Biochemist: How does a minibinder grip a surface of β-strands where greasy side chains lie among charged ones and loops offer polar backbone groups? Our target is a glycolipid-binding domain-containing protein from a Chloroflexota bacterium.

Target sequence: MSKRRWILWQGLSAPSIERFIASASDDGFELSGLILQAHDDTPYVVRYAIRVDGNWRTREVQVELEDGGRRILGLSADAAGHWSHEGRPLNDVEGCLDVDLEWSPSTNTLPIRRLALAIGETRAVTAAWIRFPSLEVERLDQSYERLDQHRYRYRSGHFTADLTVGDDSLVLQYGVNWRGVATSGELARQTSTPASIHEIDILH

Starting binder, 83 residues: NENAGLTVAQRKAILARLTRAAARAVRDPGVAMIFRTLADLVREAEPEEERIESLEHLYQIGIANNEASERQGGRLSRSSFRN

Backbone model:
Amino acid sequence: MSKRRWILWQGLSAPSIERFIASASDDGFELSGLILQAHDDTPYVVRYAIRVDGNWRTREVQVELEDGGRRILGLSADAAGHWSHEGRPLNDVEGCLDVDLEWSPSTNTLPIRRLALAIGETRAVTAAWIRFPSLEVERLDQSYERLDQHRYRYRSGHFTADLTVGDDSLVLQYGVNWRGVATSGELARQTSTPASIHEIDILH
Amino acid sequence: NENAGLTVAQRKAILARLTRAAARAVRDPGVAMIFRTLADLVREAEPEEERIESLEHLYQIGIANNEASERQGGRLSRSSFRN
């Protein structure tokens, strides 16, 4: 991954927009996003920040949700998947190595990077899933199958979505649910986005 | 990549474009709501502390959402459950 990348995502199955930023740091990676989501006739604004270590294991998660009021969720985890919330163990997600945000495709990059699947390989994983707008945290059983160099099949329960990712494993298309519409990389040249912005690679 | 805060003229131009985008999204109330919410964020930002890169990026997202909604005829389905 370059030192810094950004992506703008459009929600296709529900009205939403997200500006996402990924950065490399000395000890791992930082992912952040600003989401505007219309849900049940309510406009939500979500800001999140996720820190992962060099092996792409989730270490810290901060989520702020605004819907007229303001709610904040902070989680931490060690490399073995021992999660805590406000200094207390969060047993329901014990052993999970990835966070998964219900309203963003950004977190699908985490297991894709961490698992390093071979083409044709399928792997079952469990995520610490953050629900929106409740901010409840649940276990979510998932599987990822690598279909080719840039495509993965994601499953959870009866839900299935094919993901297309860039060379940096950042999501460019998520089934019929999200589409990348602009980025600091090669996204616009490979997709027929309705309103491409001229991106500049600002990571060096 | 940080820029200086928006000028008065830049802020006014962005707000006009967002307001127009919300008005054009008549077939999709959720999309119109997104544009109006984005306009509110631009209005509430302090001029000296405004994150211009963030607001310009959100403006470009707003344009993309408006064009996609027009292409889809304004019908969006939340039938997927991302687990």
């Amino acid at each position: 991954m370059s030192k810094r990348r950004w992506i703008l995502w459009q929600g296709l199955s529900a009205p939403s927009i997200e500006r996402f930023i990924a950065s490399a740091s000395d000890d791992g990676f930082e992912l952040s996003g600003l989401i505007l989501q219309a849900h049940d006739d309510t406009p939500y604004v979500v800001r999140y920040a996720i820190r992962v270590d060099g092996n792409w294991r989730t270490r810290e998660v901060q989520v702020e949700l605004e819907d007229g009021g303001r709610r904040i969720l902070g989680l931490s985890a060690d490399a073995a998947g021992h999660w805590s919330h406000e200094g207390r163990p969060l047993n329901d997600v014990e052993g999970c190595l990835d966070v998964d945000l219900e309203w963003s495709p950004s977190t699908n990059t985490l297991p894709i990077r961490r698992l390093a699947l071979a083409i044709g390989e399928t792997r079952a994983v469990t995520a610490a899933w953050i629900r929106f707008p409740s901010l409840e945290v649940e276990r979510l059983d998932q599987s990822y199958e690598r279909l080719d160099q840039h495509r993965y099949r994601y499953r959870s329960g009866h839900f299935t979505a094919d993901l297309t990712v860039g060379d940096d494993s950042l999501v460019l298309q998520y089934g019929v649910n999200w589409r990348g519409v602009a980025t600091s990389g090669e996204l616009a040249r490979q997709t027929s986005t309705p309103a491409s912005i001229h991106e500049i690679d600002i990571l060096h | 990549n940080e820029n200086a805060g928006l000028t008065v003229a830049q802020r006014k131009a962005i707000l006009a474009r967002l307001t127009r985008a919300a008005a054009r999204a008549v077939r999709d109330p959720g999309v119109a709501m997104i544009f109006r919410t984005l306009a509110d964020l631009v209005r509430e930002a302090e001029p000296e502390e405004e994150r211009i890169e963030s607001l310009e990026h959100l403006y470009q997202i707003g344009i993309a959402n408006n064009e996609a909604s027009e292409r889809q005829g304004g019908r969006l389905s939340r039938s997927s459950f991302r687990n």

Structural biologist: It has to cover the nonpolar patches while giving buried polar groups new partners. Every structure and binding effect we discuss is a computational prediction, not a measurement. Initially, binder helix 2 lies over target Leu36, and helix 3 crosses target Leu8 and Ile17. Each variant is made from the reference, the best design so far.

Biochemist: What does I61M+N65L+F81E do?

Structural biologist: In helix 3, Ile61 rests on target Leu8 and Ile17, and Asn65 hydrogen-bonds to target Gln10 and the Ser16 backbone. Phe81, in the binder's tail, grazes target Glu102 and Phe159. Predicted binding is about the same, so the reference stays. In a shifted pose, Met61 and Leu65 both touch target Ile17, while the Glu81 backbone bonds to target Ser156. Gains may offset losses.

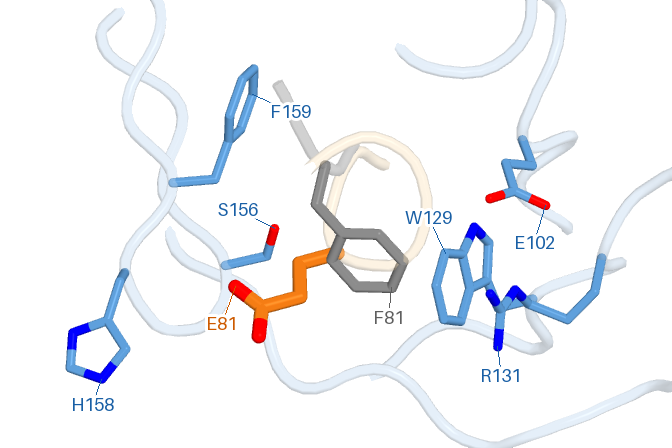
F81E near target Glu102, Ser156 and Phe159, with the old side chain gray, the new one orange and target residues blue. Only one of the repeated predictions is pictured each time, with dashes for its possible hydrogen bonds; the text follows the consensus of the predictions, so the two can differ.

Biochemist: And L76D+F81W+R82H?

Structural biologist: Binder Leu76 sits against target Pro15, while Phe81 and Arg82 lightly touch the region around target Phe159. This variant is predicted to bind more weakly. It has no reliable pose; putting a charge against proline may hurt, but the three effects cannot be separated.

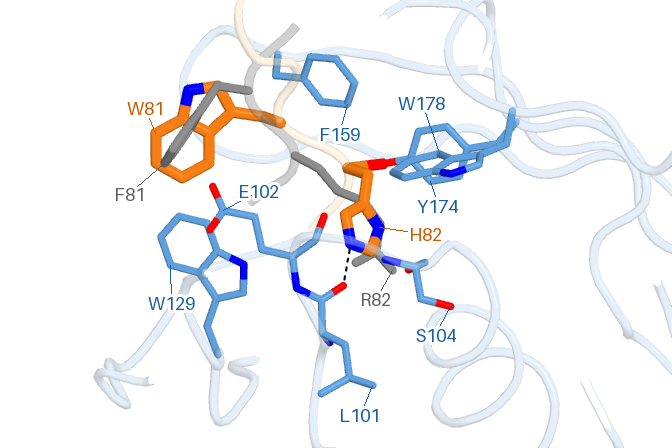
R82H and F81W with target Glu102, Trp129, Phe159 and Trp178.

Biochemist: What about T37I alone?

Structural biologist: Thr37, in helix 2, contacts target Leu36. With isoleucine, the design is predicted to bind more weakly. Its placement is uncertain, so I can only suggest that the extra bulk fits poorly, even beside a hydrophobic partner.

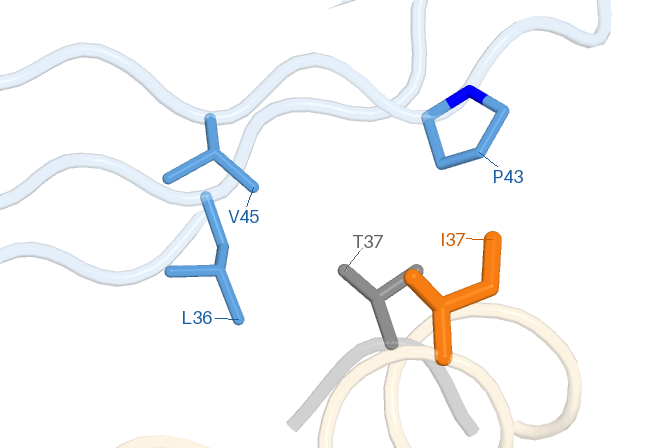
T37I, laid onto the reference pose, with target Leu36, Pro43 and Val45.

Biochemist: How does G30S fare?

Structural biologist: Gly30 of helix 2 just reaches target Pro15 and Ala38. The serine variant is predicted to bind more weakly. No dependable pose emerges, but the helix may pass too close to the target to accommodate a side chain.

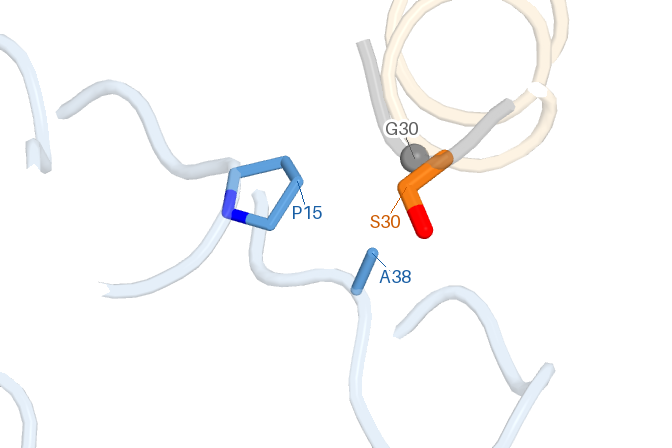
G30S beside target Pro15 and Ala38.

Biochemist: And I34P, a turn along?

Structural biologist: Binder Ile34 nestles among target Pro15, Ile17, Leu36, Gln37 and Ala38. The prediction is that this variant binds more weakly. Its contacts are unresolved, though proline probably both sacrifices packing and distorts the helix, since it lacks an amide hydrogen.

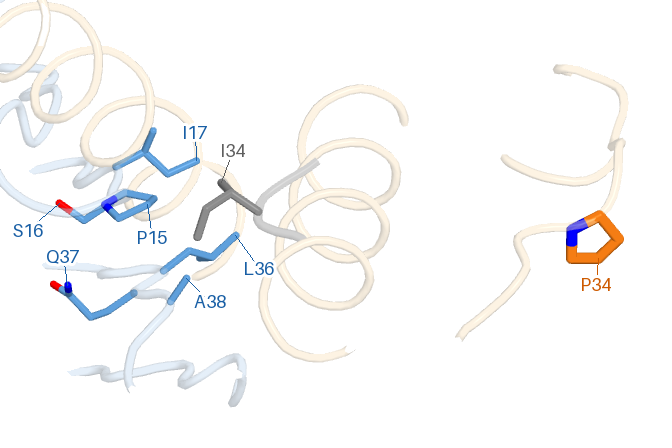
I34P, laid onto the reference pose, with target Pro15, Ile17 and Leu36.

Biochemist: What happens with S54T+I61A+N83F?

Structural biologist: Ser54 in helix 3 hydrogen-bonds to target Arg19, Ile61 covers target Leu8 and Ile17, and the terminal Asn83 skims target residues including Trp129 and Leu140. The combination is predicted to bind more tightly and becomes the reference. The binder shifts, setting Thr54 against target Arg19, Ala61 and Leu58 against Ile17, and Phe83 against Leu140. Binder Asn65 gains a bond to the target's Gly11 backbone. Alanine may let helix 3 settle closer, but no single mutation can take the credit.

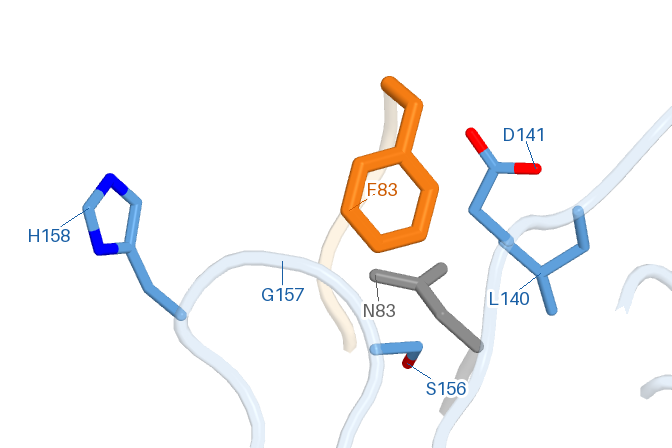
N83F, with the old binder laid onto the new pose, near target Leu140 and Ser156.

Biochemist: What if F83N restores the asparagine?

Structural biologist: That gives up phenylalanine's contact with target Leu140. The design is predicted to bind more tightly and is the new reference, retaining S54T+I61A. Asn83 now hydrogen-bonds to target Asn108, Tyr174 and the Leu101 and Ser104 backbones, and its own backbone bonds to target Trp129. An amide both donates and accepts hydrogen bonds, which probably suits this polar niche. The previous gain apparently came despite the phenylalanine.

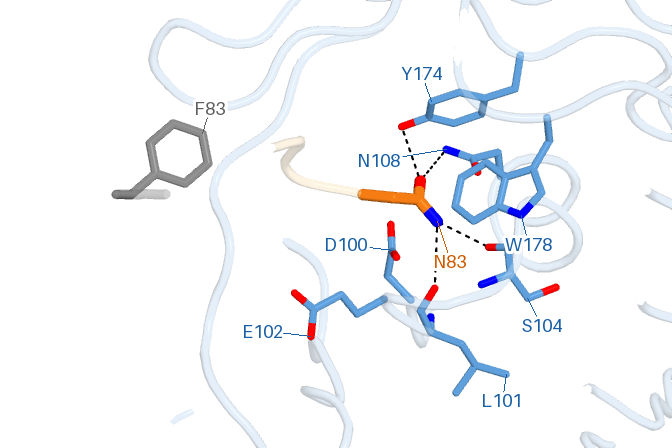
F83N, with the old binder laid onto the new pose, among target Leu101, Ser104, Asn108 and Tyr174.

Biochemist: How about I34V+L58F+L76A?

Structural biologist: Ile34 occupies the patch around target Leu36, Leu58 meets target Ile17 and Arg19, and Leu76 covers target Ala14 and Pro15. This variant is predicted to bind far more weakly. Without a trustworthy pose, I can only infer that trimming two side chains and enlarging another spoils the fit.

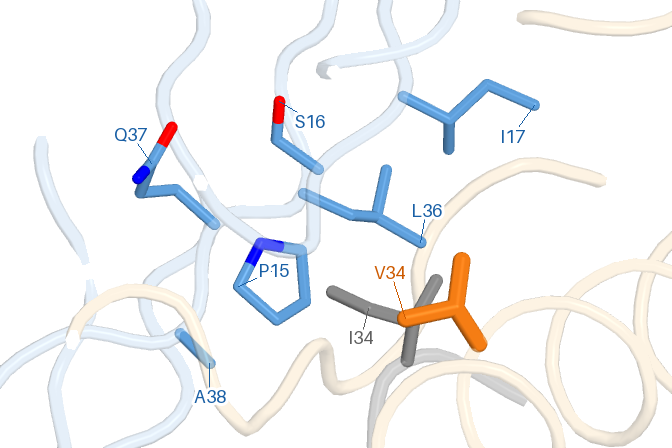
I34V among target Pro15, Ile17, Leu36 and Ala38.

Biochemist: What does A61Y give?

Structural biologist: Binder Ala61 touches target Ile17. With tyrosine there, the design is predicted to bind more weakly. Tyr61 reaches target Ile17 and Ile197 and hydrogen-bonds to Gln10, but the pose moves and binder Asn65 loses its bonds to the target's Gly11 and Ser16 backbones. The ring seems to make contacts at its neighbors' expense.

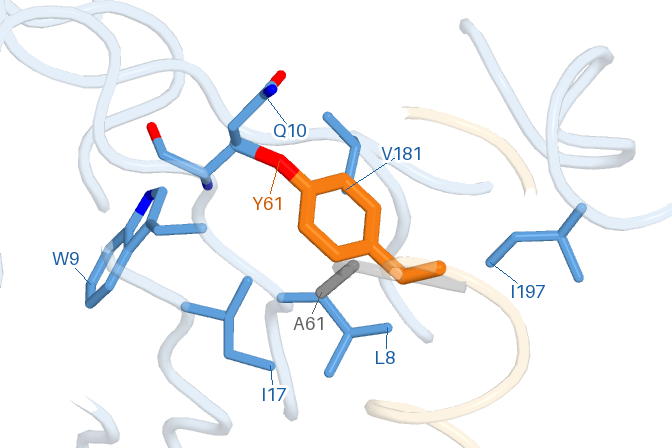
A61Y with target Gln10, Ile17 and Ile197.

Biochemist: And H57L+L58V+L76V?

Structural biologist: His57, in helix 3, lies on target Trp6, Leu8 and Ile197; Leu58 on Ile17 and Arg19; Leu76 on Ala14 and Pro15. The result is predicted to bind more weakly. In the altered pose, Leu57 meets target Arg19, Val76 meets target Ser13, and Val58 has no lasting partner. Binder Asn65 again loses its bonds to the target backbone. The shorter valines may lack the necessary reach, though the histidine's loss could also matter.

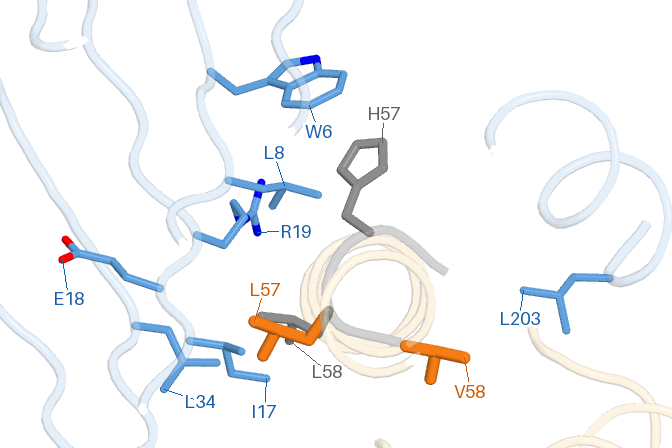
H57L and L58V with target Trp6, Leu8, Ile17 and Arg19.

Biochemist: What about A68D?

Structural biologist: Ala68, in helix 3, only brushes target Gln10 and Leu12. The aspartate variant is predicted to bind far more weakly. Asp68 finds no stable partner, and binder Asn83 loses its bond to target Asn108. That hardly explains so large an effect; partly shielding an unpaired charge from water might.

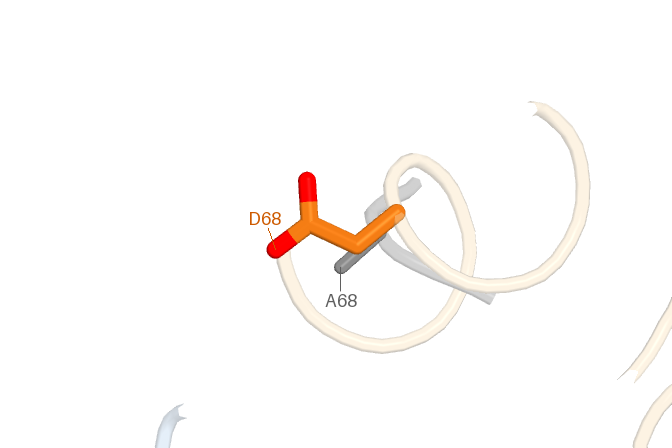
A68D, with the old binder laid onto the new pose and no target residue close enough to draw.

Biochemist: And A64S?

Structural biologist: Binder Ala64 fits against target Gln10 and Val181, and its backbone bonds to Gln10. With serine, the binder is predicted to bind far more weakly. That bond survives, but the packing goes, as do hydrogen bonds from binder Gln72, Arg82 and Asn83. The spot appears to prefer a plain methyl group.

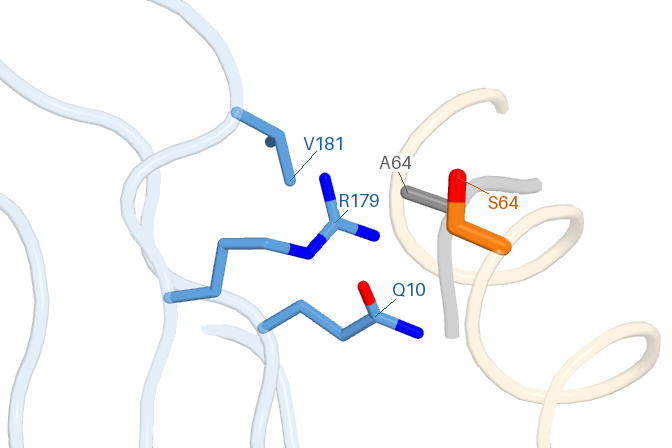
A64S with target Gln10, Arg179 and Val181.

Biochemist: What does R17D do, over in helix 1?

Structural biologist: Binder Arg17 has no persistent target contact. The charge-reversed variant is predicted to bind more weakly. Asp17 has none either, yet the pose shifts, and binder Ala64 and Asn65 lose bonds to target Gln10 and Gly11 respectively, although Asn65 gains one to Gln10. The effect is presumably indirect, perhaps electrostatic.

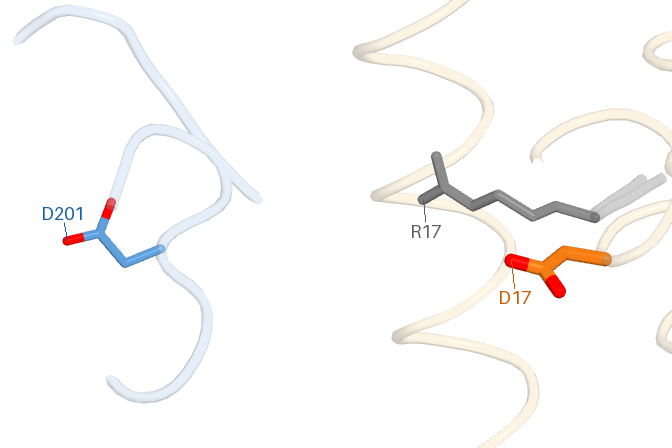
R17D with target Asp201.

Biochemist: How does S79T compare?

Structural biologist: Ser79, in the tail, makes glancing contact with target Ser13 and Asn177. Predicted binding is essentially unchanged, and the reference stays. Thr79 holds no steady partner, and binder Leu58 loses contact with target Arg19. Position 79 seems to have room for another methyl.

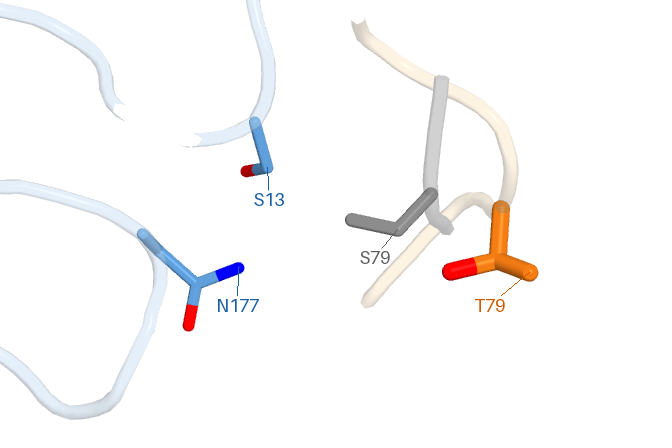
S79T near target Ser13 and Asn177.

Biochemist: And G30W?

Structural biologist: This replaces the glycine next to target Pro15 and Ala38. The variant is predicted to bind far more weakly. It cannot be placed reliably, but crowding would fit both substitutions here, with tryptophan costing more than serine.

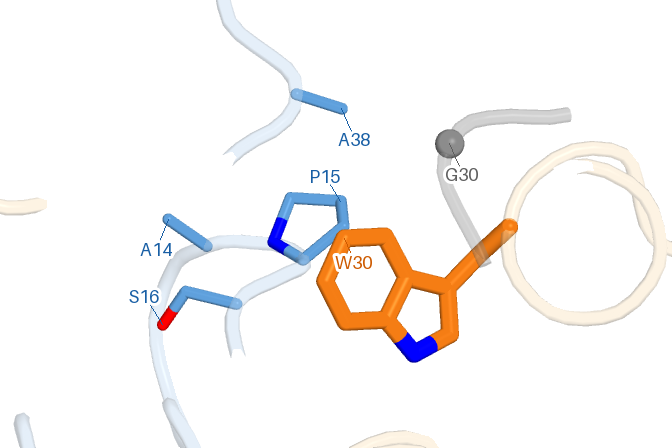
G30W, laid onto the reference pose, with target Pro15 and Ala38.

Biochemist: What about I14K?

Structural biologist: Binder Ile14, in helix 1, makes no sustained contact with the target. The lysine variant is predicted to bind far more tightly and becomes the reference. Lys14 makes none either, but binder Glu50 and Glu53 gain salt bridges to target Arg4 and Arg19, and Asn65 adds a bond to the target's Ala14 backbone. Lysine may alter how the binder's helices sit together; the contacts do not reveal the mechanism.

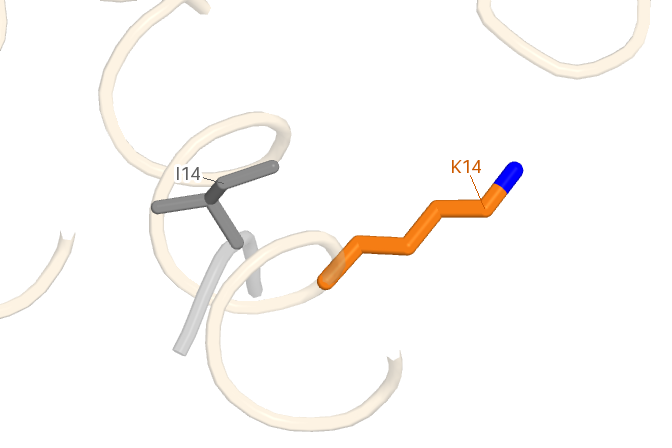
I14K, with no target residue close enough to draw.

Biochemist: What happens with I34P+N65Q+R82K?

Structural biologist: Ile34 fills the patch around target Leu36, and Asn65 bonds to the target backbone at Gly11, Ala14 and Ser16. Arg82 leans on target Trp129, its backbone bonding to Tyr154 and Ser156. This combination is predicted to bind far more weakly. No convincing pose results. Proline was unfavorable alone, and the longer glutamine may misplace its amide, but their shares are unknown.

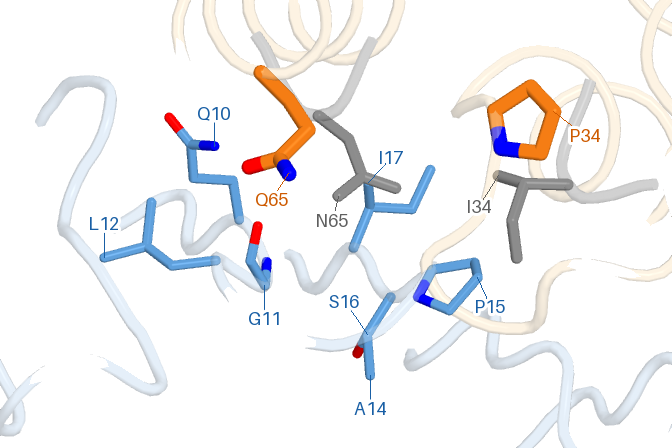
N65Q and I34P, laid onto the reference pose, with target Gly11, Ala14, Ser16 and Ile17.

Biochemist: And E50N+T54V+R82W?

Structural biologist: Glu50 pairs with target Arg4, Thr54 hydrogen-bonds to target Arg19, and Arg82 rests on target Trp129. The prediction is that it binds far more weakly. Asn50 loses the salt bridge, Val54 touches target Arg19 and Leu34 without a hydrogen bond, and Trp82 merely grazes target Ser196. The shifted pose also breaks binder Glu53's salt bridge. Losing several polar links together is the likely cost.

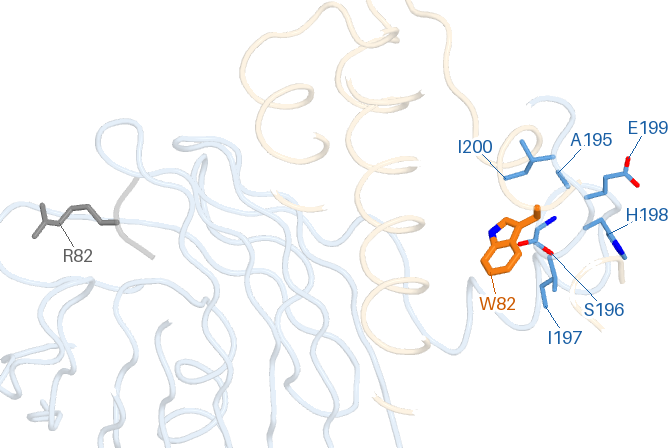
R82W, with the old binder laid onto the new pose, near target Ser196 and Ile197.

Biochemist: Which design ranks best overall?

Structural biologist: The one carrying I14K+S54T+I61A, which is predicted to bind far more tightly than the start.

Its sequence: NENAGLTVAQRKAKLARLTRAAARAVRDPGVAMIFRTLADLVREAEPEEERIETLEHLYQAGIANNEASERQGGRLSRSSFRN

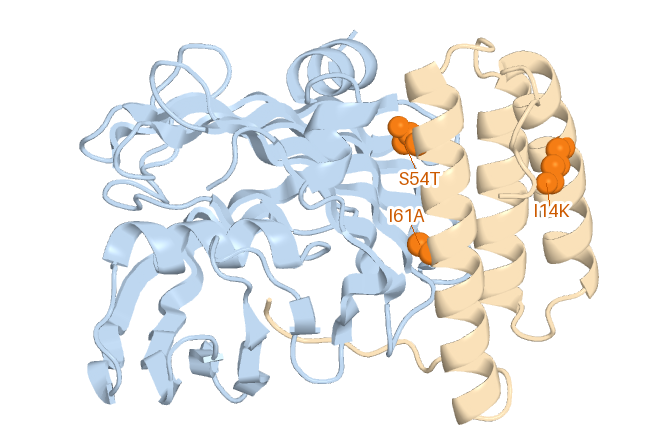
The whole final complex, with the target pale blue, the binder pale orange and side chains that differ from the start as orange spheres.

Biochemist: So what does this target want from a binder?

Structural biologist: The predictions favor a closely fitted nonpolar center with polar links around it. On helix 2, that means Ile34, Thr37, Leu38 and Leu41 over target Leu36, with glycine at 30. On helix 3, they favor Leu58 and small alanines at 61 and 64, Asn65 bonding to the target's backbone, and Glu50, Glu53 and Thr54 facing target Arg4 and Arg19. In the tail, Leu76 covers target Pro15, Arg82 lies on target Trp129, and Asn83 supplies an amide for the polar niche. Several of these preferences rest only on contacts or combined mutations. Away from the interface, lysine at 14 and arginine at 17 are favored.

The predictions argue against proline at 34, added bulk at 30 or 37, tyrosine at 61, serine at 64, aspartate at 68 and phenylalanine at 83.